# Recognition of a β-hydroxyacyl-ACP dehydratase by a minibinder

The target was a β-hydroxyacyl-ACP dehydratase, an enzyme of fatty acid synthesis, from an unclassified Nitrospirota bacterium.

Target sequence, possibly a single domain: MAGPAREGAALRARFQFPPEFIGFQGHFPQKKILPGVCQIQLVLSMLEKETLKQIALKEVVLAKYFSPVFPDEEIVCVIGDIGNGAGEHVLKAAISKGAAKVAELKLKVVLAGGKKA

The site comprised an exposed β-strand edge, a largely hydrophobic helix beside it, and the surrounding loops. The binder, 64 residues forming two helices and two strands, paired its second strand with that edge and laid its second helix against the target's helix.

Starting binder sequence: DNFGFRIFVTDDNKAEAKKQIEEFLDRREEYFKDNPEVVNFIKEMRKFARKLLSLKLKDVEFWF

Folding the sequences together gives this model.
Amino acid sequence: MAGPAREGAALRARFQFPPEFIGFQGHFPQKKILPGVCQIQLVLSMLEKETLKQIALKEVVLAKYFSPVFPDEEIVCVIGDIGNGAGEHVLKAAISKGAAKVAELKLKVVLAGGKKA
Amino acid sequence: DNFGFRIFVTDDNKAEAKKQIEEFLDRREEYFKDNPEVVNFIKEMRKFARKLLSLKLKDVEFWF
Repeated sequence: MAGPAREGAALRARFQFPPEFIGFQGHFPQKKILPGVCQIQLVLSMLEKETLKQIALKEVVLAKYFSPVFPDEEIVCVIGDIGNGAGEHVLKAAISKGAAKVAELKLKVVLAGGKKA
Repeated sequence: DNFGFRIFVTDDNKAEAKKQIEEFLDRREEYFKDNPEVVNFIKEMRKFARKLLSLKLKDVEFWF
């Protein structure tokens, strides 16, 4: 799927996972969904890729899941504006499937530059 | 609705939640024991879940 792209101050990316994705293979038959923990990892990876910074997760303020994601379904992940400063940020992320809400996340993270010495 | 394992976790119920999550992942790992790639994925999920459970958690659902 395409990597994240800026939409104004927010980050937006589309994802689609084939049936062969390992996250589906770890479920019992007939109940294959994208695990919630994978969705958190997806958000963190999006942020790392766009900012080119190390991201440390400090707190999960909110994580709610509203509908499952099945194989081959396209989802859209949007991360709200987190500003430019180093330090601690509370980010909001929303995952949707068409008009349907998939997940709502609120994460406290630290965006650290790659400091040495 | 009835997909996977779901549990709501806060800082108040972490120990009990951790126990239930670990037991679920143990059952899933045993079910897939003959598939090393899936077992490795379950171990990675367990590692990340343990990381999350080490953090401050306010209004958090785990869905496996």

Every structure and binding outcome described here was predicted by computation, not measured. Each step modified the current lead, the best design up to that point. Residues belong to the binder unless identified as the target's.

## The second helix and the adjoining loop and strand

Step 1 introduced Phe41Tyr + Leu52Arg + Asp59Glu + Phe64His, and predicted binding became far looser. Originally, Phe41 lay against target Ile22, Gly23 and Cys38, Phe64 touched target Val37, and Asp59 formed a salt bridge with target Lys64. The variant could not be placed reliably. Added polarity near hydrophobic surfaces was a plausible cause, and the starting design remained the lead.

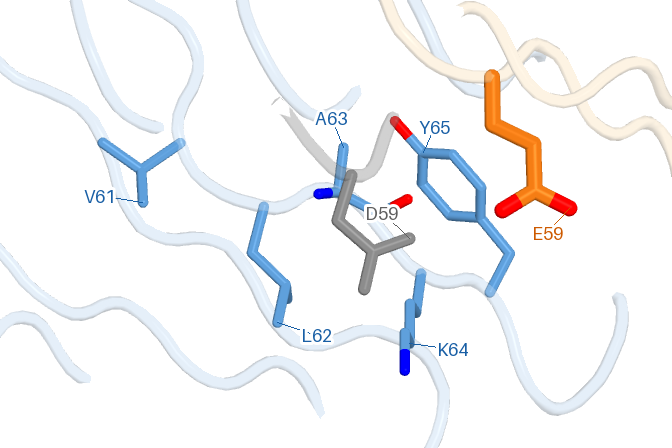
Asp59Glu overlaid on the earlier pose near target Val61 to Tyr65, with the old side chain gray, the new one orange and target residues blue. The close-ups each come from a single predicted structure, whose polar contacts are dashed; the text counts only contacts that most of the models share.

In step 2, binding computed for Met45Asn + Leu55Val was essentially unaltered. Met45 had covered target Pro35 and Val37, whereas the shorter, polar asparagine only grazed the latter. Val55 preserved leucine's contacts with target Leu57, Lys58 and Glu59, suggesting that a smaller side chain sufficed there. The pair was not adopted.

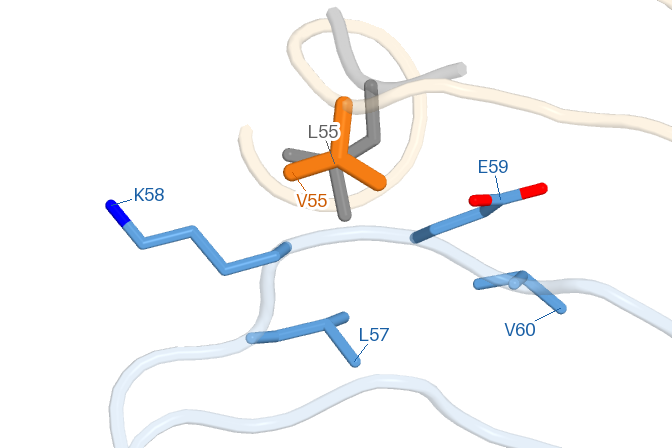
Leu55Val beside target Leu57 to Val60.

Step 3, Phe41Ala + Val60Tyr, probably impaired binding severely, according to the model. No dependable complex emerged, and the variant was dropped. Alanine removed the ring that had rested on target Ile22, Gly23 and Cys38, while tyrosine may have been too large where binder Val60 had met target Val60.

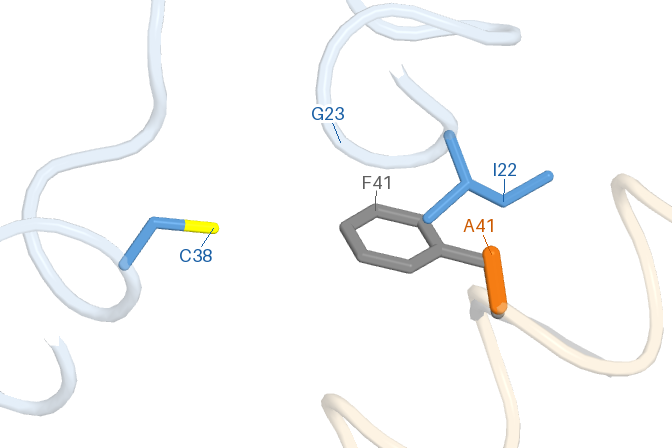
Phe41Ala with target Ile22, Gly23 and Cys38.

For Tyr31Arg + Lys56Arg, in step 4, the model expected binding to fall. Tyr31 had leaned on target Phe28, but arginine merely brushed target Pro29. Arg56, like lysine, touched target Glu59 and made a backbone hydrogen bond to target Val60. The lost aromatic contact may therefore have mattered more, although neither substitution was tested alone. Neither was kept.

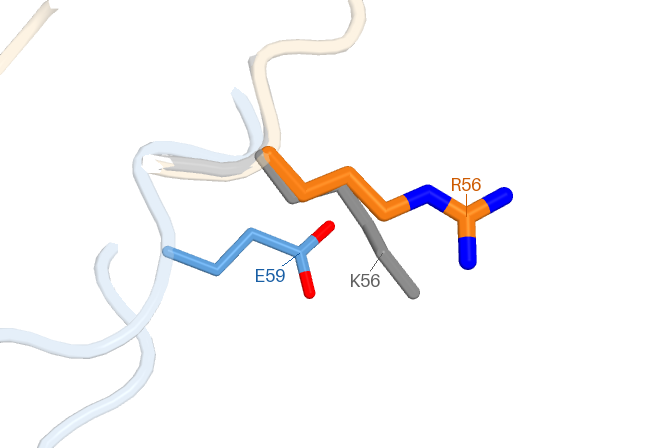
Lys56Arg next to target Glu59.

In step 5, the predicted affinity of the Leu55Phe + Lys56Gln variant decreased. Phe55 extended its reach to target Val60, but Gln56 lost contact with target Glu59, and the backbone hydrogen bonds from positions 56 and 58 to target Val60 disappeared. The pair, which was discarded, seemed to have shifted the loop off the strand edge.

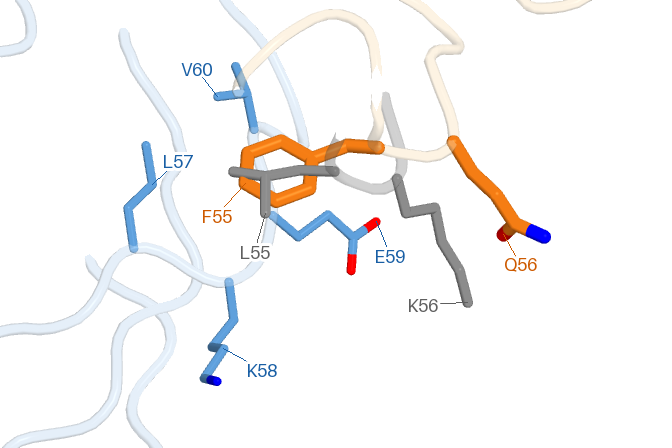
Leu55Phe + Lys56Gln along target Leu57 to Val60.

## The first helix and the two ends of the chain

Given Glu29Ile in step 6, the model expected improved binding, and this variant became the current lead. Neither side chain at this first-helix position made lasting contact with the target, although Phe62 now met target Val37. The benefit was presumably indirect, perhaps through the binder's own packing.

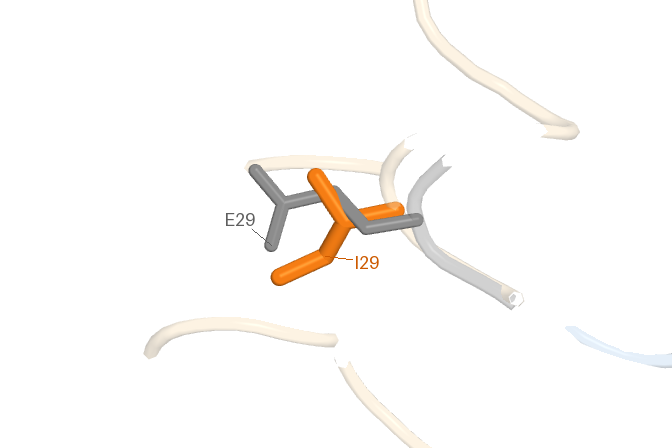
Glu29Ile, with no target residue near enough to be drawn.

When step 7 introduced Phe3Ala + Leu55Val, predicted binding held steady, and the lead was unchanged. Phe3 had rested on target Lys31, Ile33 and Phe70, whereas Ala3 made a backbone hydrogen bond to target His27. Val55 reached target Glu59, which leucine no longer did in the current lead. The ring at position 3 thus appeared dispensable, or its loss was compensated.

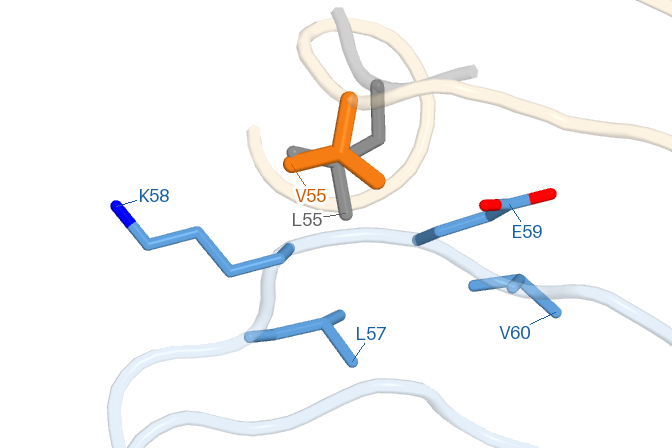
Leu55Val against target Leu57 to Val60.

In step 8, binding computed for Trp63Leu was far weaker. Tryptophan had spanned target Ile33, Tyr65, Ser67 and Pro68. Leucine formed backbone hydrogen bonds with target Gly36 and Val37, yet packed only against target Gly36 and Tyr65. This single substitution suggested that the broad indole ring filled a recess that leucine could not, and Trp63 stayed.

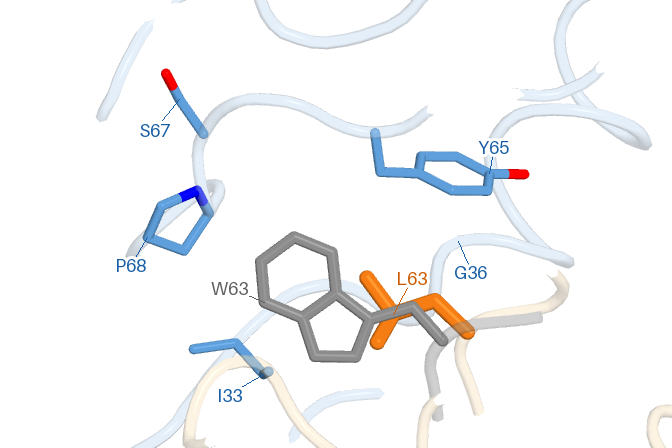
Trp63Leu among target Ile33, Gly36, Tyr65, Ser67 and Pro68.

Step 9, Tyr31Val + Val38Tyr + Asp59Gln + Phe64Ser, was predicted to impair binding greatly, and was rejected. It removed the rings that had touched target Phe28 and Val37, neutralized the partner of target Lys64, and added bulk beside target Gln25. With no credible bound arrangement, these effects could not be separated.

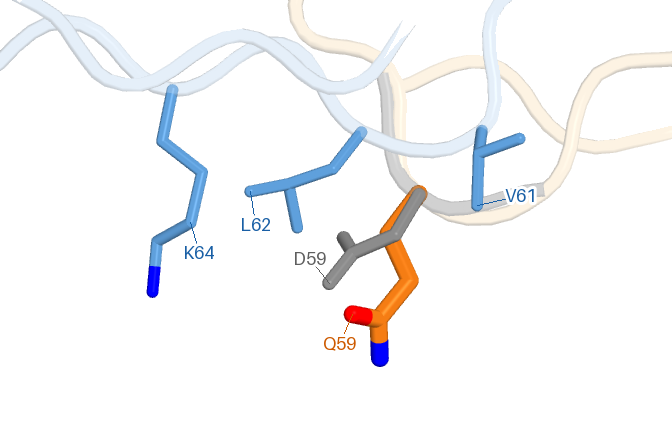
Asp59Gln near target Val61, Leu62 and Lys64.

For Phe3Leu + Tyr31Met + Phe41Thr + Glu61Leu, in step 10, the model expected binding to fall sharply, so the lead stood. Three aromatic side chains facing the target's loops were gone, as was the carboxylate that had hydrogen-bonded to the backbone of target Tyr65. As with both earlier variants lacking Phe41, the binder's position was uncertain, hinting that this ring helped to seat it.

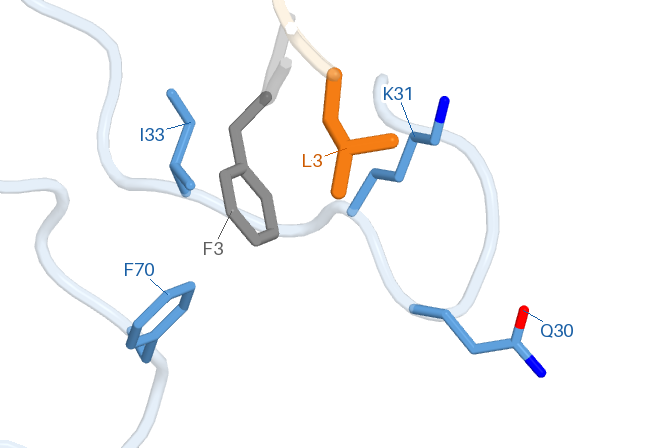
Phe3Leu overlaid on the earlier pose, with target Gln30, Lys31, Ile33 and Phe70.

In step 11, the predicted affinity of the Phe8His + Leu55Val variant increased, making it the current lead. Position 8 had no persistent target contact before or after. Val55 added target Glu59, while Phe48 reached target Leu44, Leu52 target Ile40, and Asp59 target Leu62. The second helix may have settled more closely, but similar contacts had arisen in step 7 without benefit, so valine alone could not be credited.

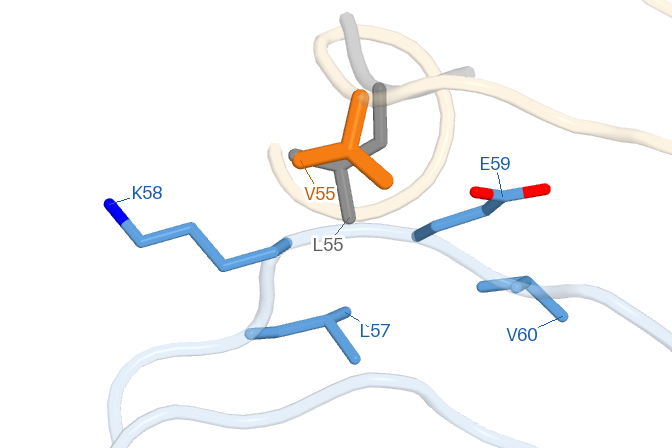
Leu55Val alongside target Leu57 to Val60.

Given Trp63Leu in this new background, at step 12, the model expected greatly diminished binding. Leucine again gave up target Ile33, Ser67 and Pro68. Additional backbone hydrogen bonding apparently could not replace the indole's packing, and tryptophan was retained.

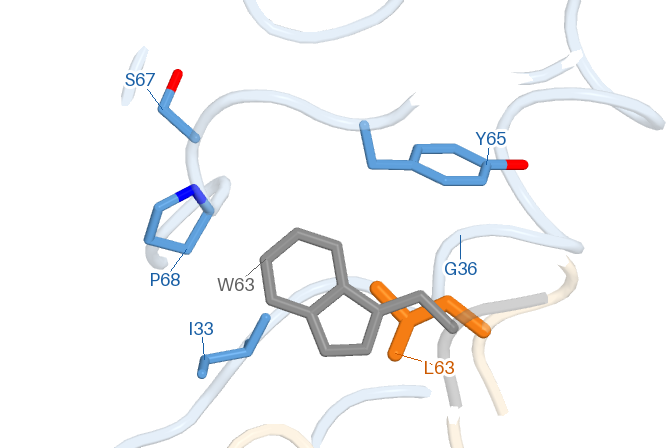
Trp63Leu with target Ile33, Gly36, Tyr65, Ser67 and Pro68.

## The target's helix and strand edge

Step 13 introduced Phe32Lys + Ile42His + Phe48Ile + Asp59Met, and predicted binding became much looser. Phe48 had covered target Val37, Ile40, Gln41 and Leu44, of which isoleucine kept only Gln41. Met59 preserved the backbone pairing but lost the salt bridge to target Lys64. Lys32 touched target Gln25 instead of target Gly26 and His27, and His42 scarcely reached the target. Lost packing and charge pairing were plausible causes, and the set was dropped.

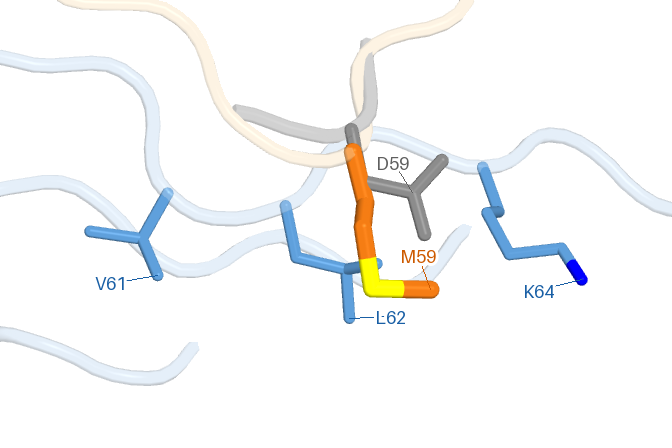
Asp59Met near target Val61, Leu62 and Lys64.

In step 14, binding computed for Glu37Tyr + Phe48Leu + Leu57Glu + Asp59Asn was far weaker. Leu48 lost target Ile40 and Leu44, and Asn59 lost both the salt bridge and the backbone bonds to target Val61 and Ala63. Glu57 placed a charge against hydrophobic target Val60, while position 37 still only skimmed target Ile22. This discarded variant again implicated positions 48 and 59 without isolating either.

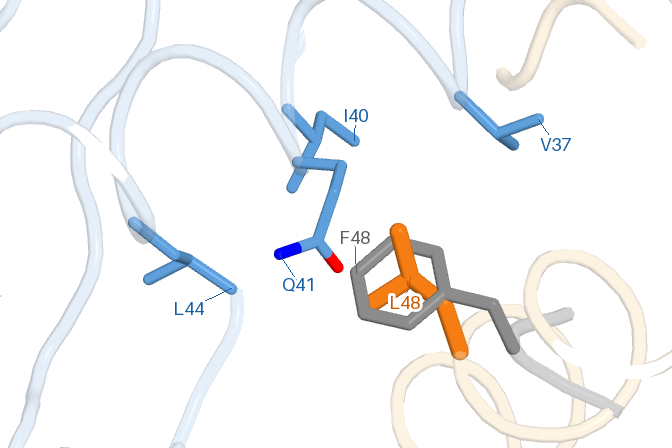
Phe48Leu facing target Val37, Ile40, Gln41 and Leu44.

Step 15, Ile42Leu + Met45Ser + Val60Phe + Glu61Tyr, probably impaired binding severely, by the model's estimate. The binder found no well-defined placement, and the lead stood. Serine shortened the side chain over target Pro35 and Val37, though asparagine had been tolerated there. Two new rings on the pairing strand may have crowded target Val60 and Tyr65, recalling Val60Tyr in step 3.

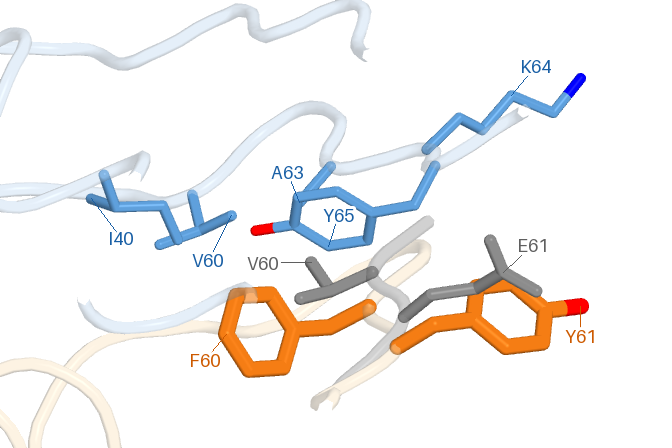
Val60Phe + Glu61Tyr with target Ile40, Val60, Ala63, Lys64 and Tyr65.

## The target's loops and the pairing strand

For Phe3Ala + Trp63Leu, in step 16, the model expected binding to fall steeply. Ala3 made only glancing contact with the target's loop, and Leu63 again failed to reach target Ile33, Ser67 and Pro68. Steps 7, 8 and 12 pointed to the missing indole as the main cause. Neither substitution was kept.

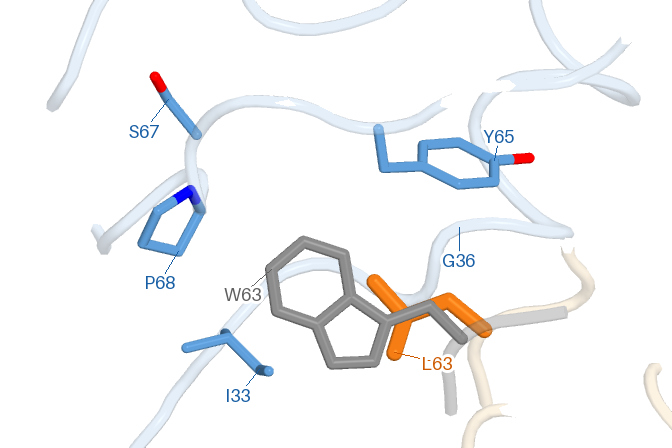
Trp63Leu amid target Ile33, Gly36, Tyr65, Ser67 and Pro68.

In step 17, the predicted affinity of the Val55Ile + Phe64Gly variant decreased greatly. Ile55 touched the same target residues as valine, whereas Gly64 exchanged packing against target Val37 for a backbone hydrogen bond to target His27. Loss of the terminal ring, perhaps with added flexibility beside Trp63, was the likelier explanation. The lead was unchanged.

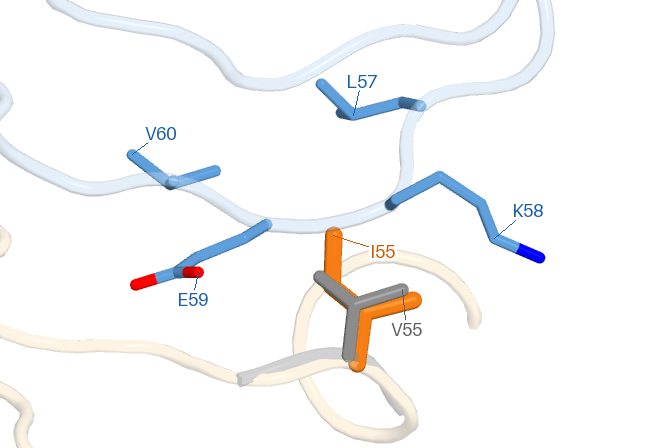
Val55Ile beside target Leu57 to Val60.

Given Gly4Thr + Arg28Glu + Phe32Ser + Glu61Asp in step 18, the model expected improved binding, and all four entered the current lead. Thr4, unlike glycine, touched target Ile33, while Phe3 withdrew from target Ile33 and Phe70. Asp61 kept its backbone bond to target Ala63 and traded a hydrogen bond to target Tyr65 for a salt bridge with target Lys64, now paired with both Asp59 and Asp61. Glu28 and Ser32 largely relinquished target Gly26 and His27, but Tyr31 gained target His27, Phe41 target Phe21, and Leu52 target Val37. The shorter acid may have suited the lysine better, although its contribution was not isolated.

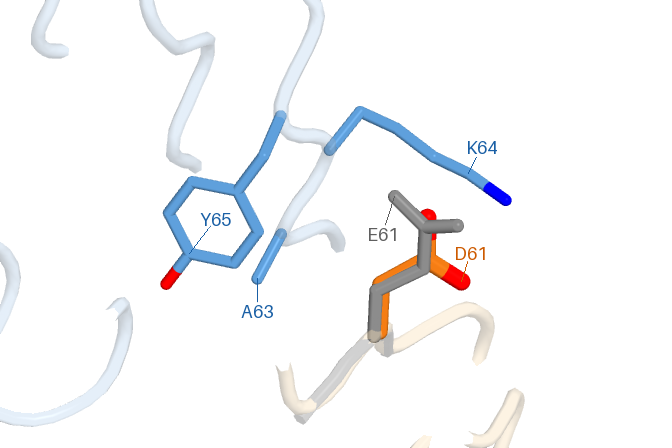
Glu61Asp with target Ala63, Lys64 and Tyr65.

When step 19 introduced Phe62Leu, predicted binding stayed about level. Phe62 had rested on target Val37, whereas leucine only brushed target Val37 and Ile40. This ring seemed to contribute much less than the neighboring Trp63. The substitution was not carried forward.

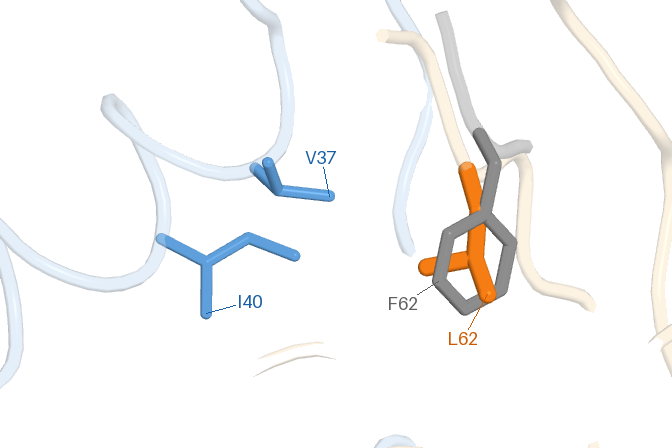
Phe62Leu near target Val37 and Ile40.

## The interface as a whole

The best design came from step 18 and was predicted to bind far better than the starting binder. It carried Gly4Thr + Phe8His + Arg28Glu + Glu29Ile + Phe32Ser + Leu55Val + Glu61Asp.

Final binder sequence: DNFTFRIHVTDDNKAEAKKQIEEFLDREIEYSKDNPEVVNFIKEMRKFARKLLSVKLKDVDFWF

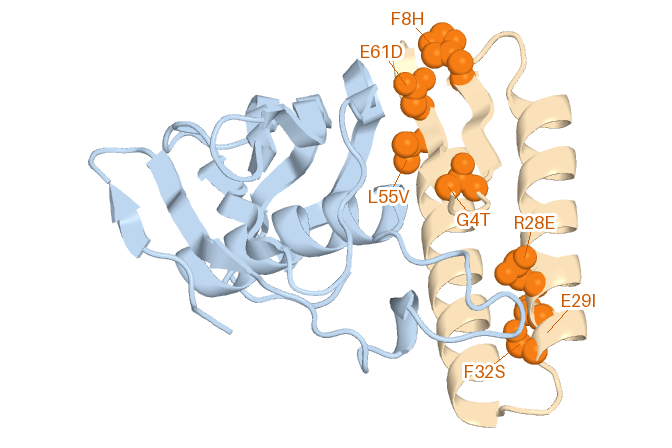
The final complex, with the target pale blue, the binder pale orange, and side chains that differ from the start as orange spheres.

The predictions favored a binder whose backbone, from position 56 to 61, paired with the target's strand edge, supported by aromatic anchors. The clearest preference was for tryptophan at 63, among target Ile33, Tyr65, Ser67 and Pro68. Evidence from combined substitutions also favored phenylalanine at 41 against target Ile22 and Gly23, at 48 along the target's helix, and at 64 on target Val37.

Along the edge, the preferred design had compact valines at 55 and 60, hydrophobic Leu57, and aspartates at 59 and 61 beside target Lys64. Away from it, isoleucine at 29 improved predicted binding without steady target contact, while positions 3, 28, 32, 45 and 62 tolerated some change. The predictions argued against shrinking the aromatic anchors and, less directly, against neutralizing Asp59, placing charges at 52 or 57, or putting bulky rings at 55, 60 or 61.